# Mutating a minibinder against YjcQ

The target was the YjcQ protein from Ligilactobacillus.

Target sequence: MAKDDYDVVVFRILVYLYSVFKGKQNFRQNVFLKEVSRIDEEYLKRVLAMMSDEGLIEGLHFCRAWGNVRILVNDLADISITSDGIHYLLENNRMRKIKEFLLNQSGTMAGLIEMVFGG

Starting binder sequence: NSSESFEKEAKEFMKSFKRIQKRASKYFRKRMERLGKNGTPEEKRELMEHMRSVQESLKRNYDQFEQYMMEQMRAQ

Structure prediction before any mutation:
């Protein structure tokens, strides 16, 4: 399971945003960029655009520029998970497989997952 | 003809490009006002980095359009 696979990046983003939604921590842009997404900025923008189009997240405003390029106008401070994003994180079979995989690795993501899913 | 089509395409690009610039500038002004004097140094630094990223994305798009127009002119 590659670190930059789309579904893995989506999982990391959703679990982080869900922790913020639950009040477990405040949104921190440097944490989001360096520890959660951990991918190059242009790929991240494409991931965020697709997640937004699918209704998993909200609060981002993209402008369509020449050549079908999407430019993110606002900063990430307003990003939030939607109810559809929460349900996708909790109920999707692929997300469950990724959750189990990352928990078995006992890394920083395992701690975040335990924070969100643990009692 | 080709000259008129080139001018029209460039005018349409510049109109759209300026609209995006204006929208980005409006967002940054509103965000800077919300931060005000009470924003933390980290919050201000993050906003400035985002502003730089937006300007870089706009510059890349401008450069891509310029390259496209140069290639179209060569193809005539």
């Amino acid at each position: 399971m590659a670190k930059d696979d789309y579904d893995v990046v989506v999982f990391r983003i959703l679990v982080y945003l869900y922790s913020v939604f639950k009040g477990k921590q405040n949104f921190r842009q440097n944490v989001f960029l360096k520890e959660v997404s951990r991918i190059d900025e242009e790929y991240l923008k494409r991931v965020l655009a697709m997640m937004s189009d699918e209704g998993l997240i909200e609060g981002l405003h993209f402008c369509r520029a020449w050549g079908n390029v999407r430019i993110l106008v606002n900063d990430l401070a307003d990003i939030s998970i939607t109810s559809d994003g929460i349900h996708y994180l909790l109920e999707n079979n692929r997300m469950r497989k990724i959750k189990e995989f990352l928990l078995n690795q006992s890394g920083t993501m395992a701690g975040l997952i335990e924070m969100v899913f643990g009692g | 003809n080709s000259s008129e089509s080139f001018e029209k395409e460039a005018k349409e690009f510049m109109k759209s490009f300026k609209r995006i610039q204006k929208r980005a500038s409006k967002y940054f002004r509103k965000r800077m006002e919300r931060l005000g004097k009470n924003g933390t140094p980290e919050e201000k630094r993050e906003l400035m980095e985002h502003m730089r990223s937006v300007q870089e994305s706009l510059k890349r798009n401008y450069d891509q359009f310029e390259q496209y127009m140069m290639e179209q002119m060569r193809a005539q």

All structures and outcomes described here were computed, and none was confirmed by experiment.

## I20Q/E46F

The I20Q/E46F mutations compromised predicted affinity, so the starting design remained the template. In binder helix 1, Ile20 had rested against target Cys63 and Ala65; glutamine traded the Ala65 contact for a hydrogen bond to the target's Arg64 backbone. In helix 2, Phe46 reached target Leu33, but binder Ser57 and Arg60 lost polar bonds to the target, which may have outweighed the gains.

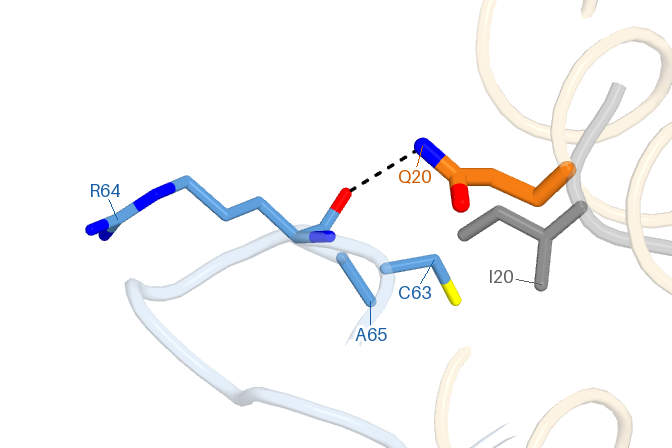
I20Q beside target Cys63, Arg64 and Ala65, with the old side chain gray, the new one orange and target residues blue. Here and below, any dashes link polar atoms that lie close in one sampled model; a bond that most other predictions lack is treated as absent in the text.

## R31K/E46N/H50M

The predicted affinity conferred by R31K/E46N/H50M exceeded that of the start, and this mutant became the template. Binder Lys31 formed salt bridges with target Asp75 and Asp78, where arginine had reached only Asp75. Binder Met50 gave up histidine's hydrogen bonds to that loop's backbone and nestled against target Gln29, Asp75 and Leu76, while Asn46 stayed against Gln29. Better charge pairing and packing could both have contributed.

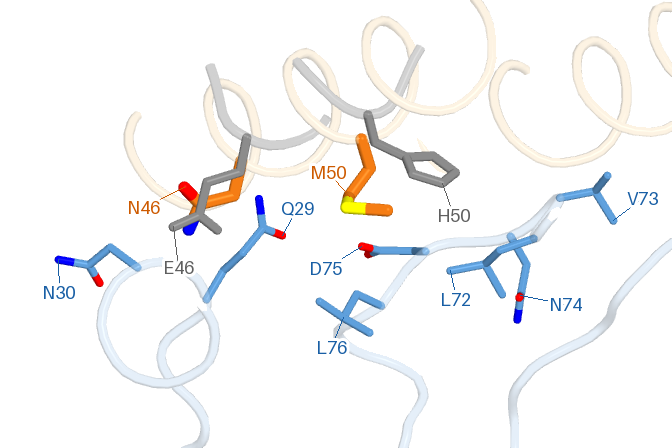
H50M and E46N near target Gln29, Asn30 and Leu72 through Leu76.

## I20T/N46L/F65Y

Our calculations indicated that I20T/N46L/F65Y disfavored complex formation. On the binder, Thr20 lost target Ala65, Leu46 only grazed target Gln29 and Asn30, and Tyr65 kept phenylalanine's contact with target Trp66. Both polar replacements for Ile20 had now lost Ala65, suggesting that this target strand preferred a hydrophobic partner.

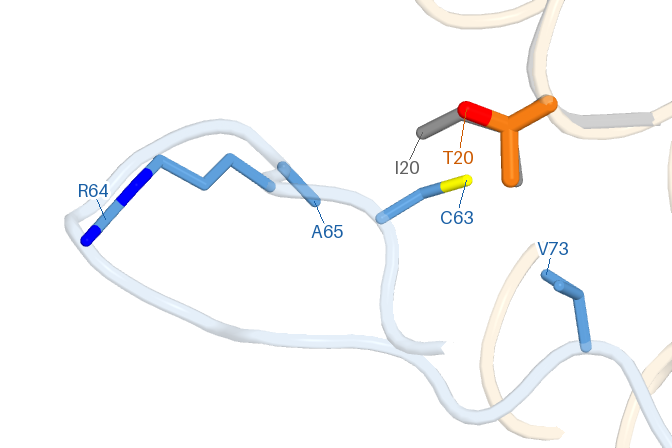
I20T beside target Cys63, Arg64, Ala65 and Val73.

## R23D/A24R

The R23D/A24R mutations lowered modelled affinity. Binder Arg23 had lain against target Cys63, a contact that aspartate was probably too short to keep. Binder Arg24 retained alanine's contact with target Val73 and added a hydrogen bond to its backbone, but binder Phe28 came off target Asn74.

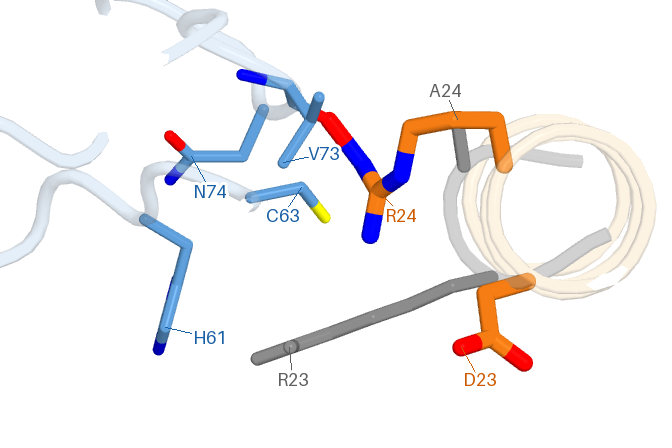
R23D and A24R near target His61, Cys63, Val73 and Asn74.

## N61P/Y68M

The computed affinity of N61P/Y68M trailed far behind the template's. Binder Asn61 had hydrogen-bonded to the backbone of target Trp66, whereas proline touched target Val69 instead. Proline cannot donate a hydrogen bond and may also have distorted helix 2. Binder Met68 still met target Trp66, though without tyrosine's aromatic ring.

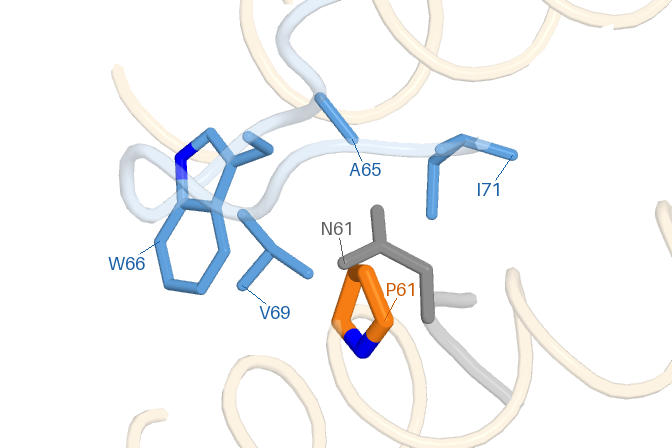
N61P among target Ala65, Trp66, Val69 and Ile71.

## E7K/Y27H

Our calculations indicated that E7K/Y27H favored complex formation, and it became the new template. Binder Tyr27 had hydrogen-bonded to target Asp78 and the Asp75 backbone; the smaller histidine bonded to the Asp75 side chain and stayed against Asn74. Binder position 7 made no lasting contact before or after, so His27 was the likelier cause, although it was never tested alone.

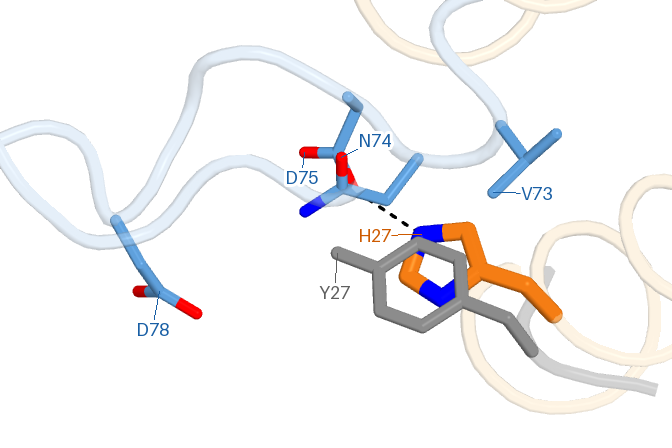
Y27H beside target Val73, Asn74, Asp75 and Asp78.

## E49D/M70K

The E49D/M70K mutations left predicted affinity about the same and were not carried forward. Binder Glu49 had only brushed target Gln29 and Leu33, and aspartate brushed Gln29 alone. Neither side chain at binder position 70 engaged the target, so there was probably little to gain or lose.

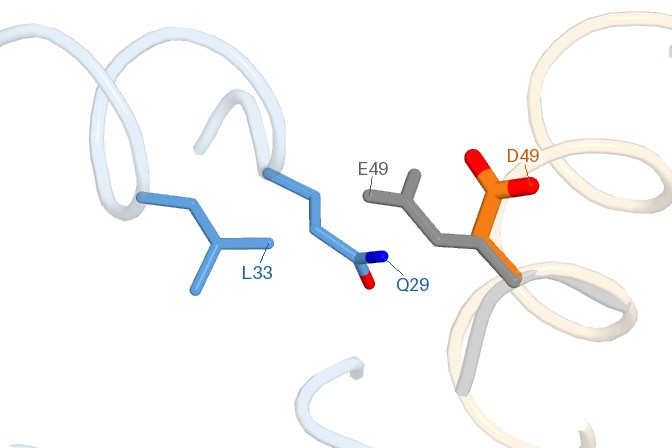
E49D near target Gln29 and Leu33.

## F13H/S57A

The expected affinity of F13H/S57A fell below the template's. Binder His13 met target Trp66 as phenylalanine had. Binder Ala57, however, lacked the hydroxyl that had bonded to Glu42 and Lys45 on a target helix, and it scarcely reached target Ile71. Those lost bonds offered a plausible explanation.

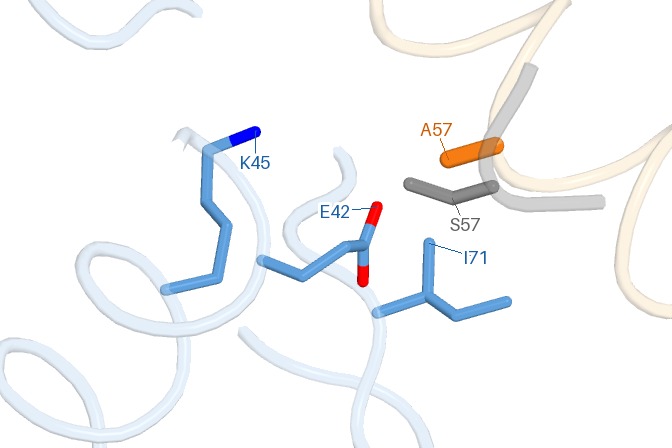
S57A beside target Glu42, Lys45 and Ile71.

## R23T/A24L/L47Y

In our calculations, R23T/A24L/L47Y disfavored complex formation. The three binder positions kept their respective target partners, Cys63, Val73 and Asp75. Elsewhere, binder His27 switched its hydrogen bond from target Asp75 to His61, and binder Ser57 lost its bond to target Lys45. The bulkier leucine and tyrosine may have nudged the interface out of register.

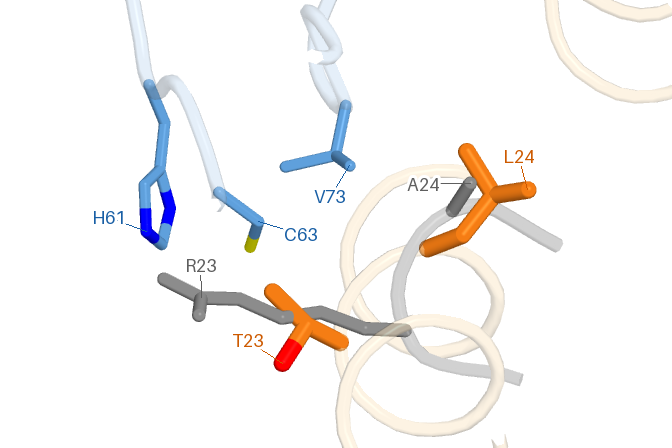
R23T and A24L near target His61, Cys63 and Val73.

## S53H/R60K

The S53H/R60K mutations weakened predicted binding. Binder Ser53 had hydrogen-bonded to target Glu41 and Lys45, but histidine engaged only Glu41. Binder Lys60 preserved the salt bridge to target Glu42 without arginine's packing, so conserving a charge did not conserve every contact.

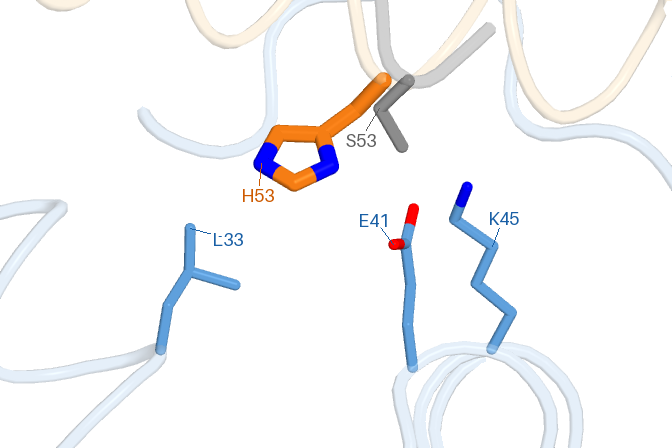
S53H beside target Leu33, Glu41 and Lys45.

## F13Y/K31M/V54R

The modelled affinity of F13Y/K31M/V54R fell far short of the template's, and the binder docked differently. Its Met31 lay against target Phe21, Thr82 and Ser83, with lysine's salt bridges gone. Its Arg54, replacing a marginally involved valine, engaged target Glu58 and Asp78, while its Tyr13 touched target Ile71 as well as Trp66. Relocating a positive charge may have encouraged the shift.

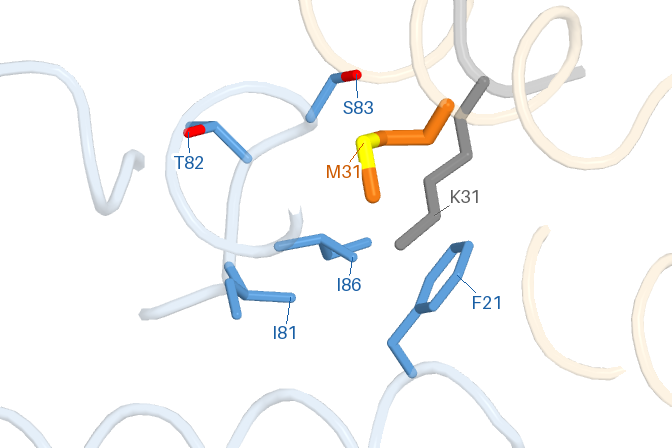
K31M near target Phe21, Thr82 and Ser83, with the old binder laid onto the new pose.

## K31D/L47V/E49Q

Our calculations indicated that K31D/L47V/E49Q strongly disfavored complex formation. No reliable arrangement emerged, so the new contacts were unknown. In the template's geometry, binder Asp31 would face target Asp75 and Asp78, probably turning attraction into repulsion. Valine also shortened binder residue 47, which had leaned on target Asp75, while position 49 had been peripheral.

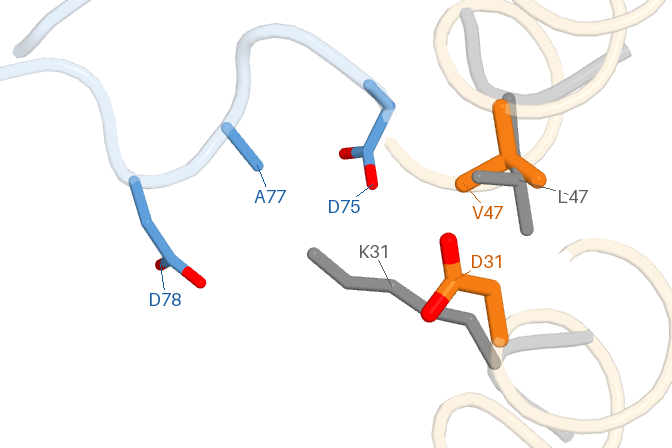
K31D and L47V laid onto the template's pose, near target Asp75, Ala77 and Asp78.

## N46I/R60M

The N46I/R60M mutations reduced computed affinity. Binder Ile46 touched target Gln29 and Asn30, but the hydrogen bond from its backbone to Gln29 disappeared. Binder Met60 stayed against target Glu42 with no charge for a salt bridge. Nonpolar contact apparently did not make up for these polar bonds.

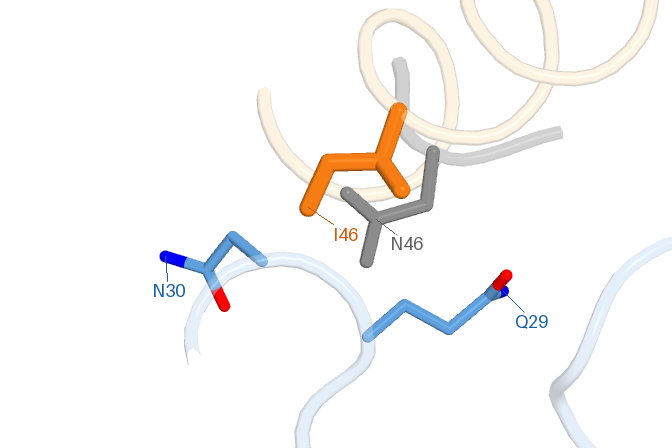
N46I beside target Gln29 and Asn30.

## H27N/F28L/E42R

The predicted affinity of H27N/F28L/E42R roughly equalled that of the template, which was retained. Binder Asn27 bonded to target His61 and the Val73 backbone instead of Asp75, and binder Leu28 lost phenylalanine's hold on target Asn74 and Asp75. Replacing binder Glu42 turned a salt bridge with target Arg28 into a meeting of like charges. The contacts did not explain why this cost so little.

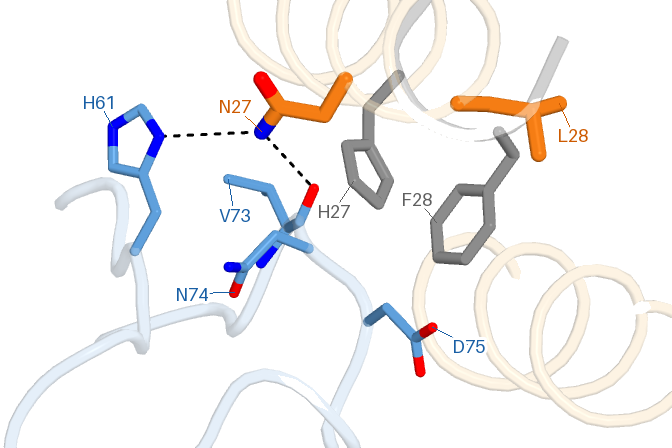
H27N and F28L near target His61, Val73, Asn74 and Asp75.

## E42N/L47F/S57T

By our calculations, E42N/L47F/S57T greatly disfavored complex formation. Binder Asn42 lost the bridge to target Arg28, and Phe47 only skimmed target Asp75, to which binder His27 no longer bonded. Binder Thr57 kept target Lys45 and Ile71 but lost target Glu42. Since the previous mutant had tolerated losing the Arg28 bridge, positions 47 and 57 were the stronger suspects.

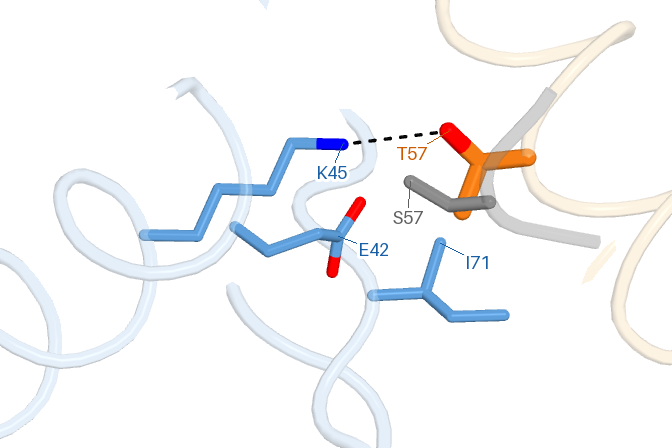
S57T beside target Glu42, Lys45 and Ile71.

## F28V/F65L

The F28V/F65L mutations severely compromised predicted affinity, and the binder could not be placed with confidence. Its Phe28 had covered target Asn74 and Asp75, and its Phe65 had met target Trp66. An earlier mutant had tolerated leucine at position 28, which pointed toward the lost ring at 65, although valine's poor fit in helices could also have mattered.

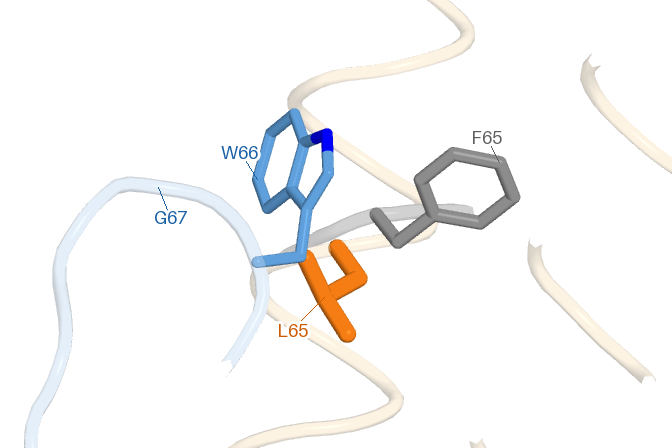
F65L laid onto the template's pose, near target Trp66 and Gly67.

## H27Y/S57A

The expected affinity of H27Y/S57A trailed the template's. Binder Tyr27 resumed its bonds to target Asp78 and the Asp75 backbone in place of histidine's bond to the Asp75 side chain. Binder Ala57 touched target Ile71 but again lost target Glu42 and Lys45. Either mutation could have been responsible.

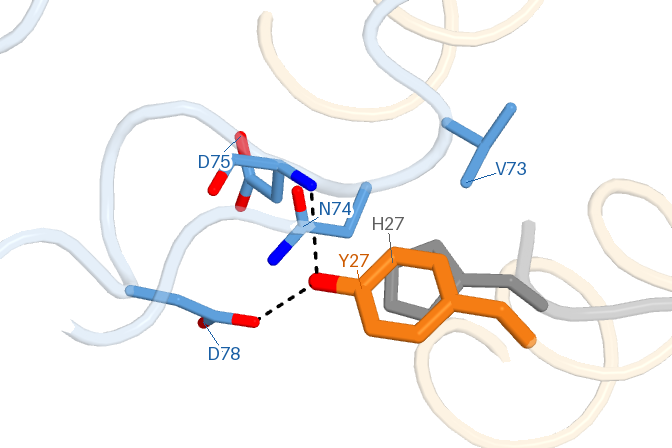
H27Y beside target Val73, Asn74, Asp75 and Asp78.

## The resulting design and what YjcQ favored

The best design overall carried E7K/Y27H/R31K/E46N/H50M, and its predicted binding was far better than that of the start.

Final binder sequence: NSSESFKKEAKEFMKSFKRIQKRASKHFRKKMERLGKNGTPEEKRNLMEMMRSVQESLKRNYDQFEQYMMEQMRAQ

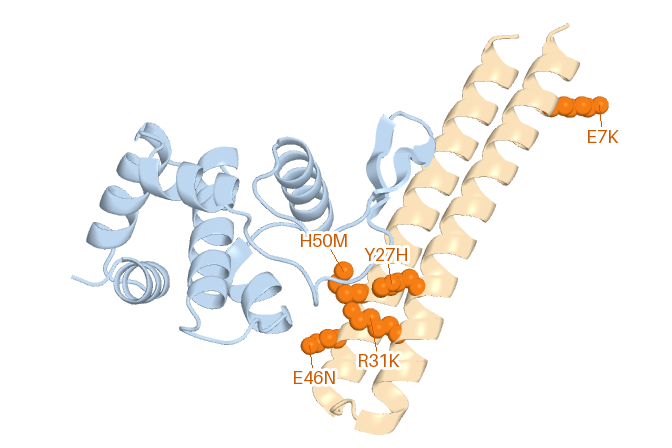
The whole final complex, with the target pale blue, the binder pale orange and side chains that differ from the start as orange spheres.

Because mutations always came in groups, preferences at single positions remained inferences. At the target's acidic Asp75 and Asp78 loop, the predictions favored a binder with positively charged Lys31, a compact hydrogen-bonding residue such as His27, and packing from Leu47 and Met50, with Asn46 against target Gln29 nearby. At the target helix bearing Glu41, Glu42 and Lys45, they favored the small hydroxyls of binder Ser53 and Ser57 and the long, charged Arg60. Along the target strands, they favored hydrophobic binder Ile20 against Cys63 and Ala65, with the binder's aromatic Phe13, Phe65 and Tyr68 around target Trp66 and its Asn61 bonded to that backbone.

The predictions went against mutants that removed or reversed the charge at binder position 31, put proline into helix 2, dropped the ring at 65, made position 20 polar, or replaced Leu47 or Ser57.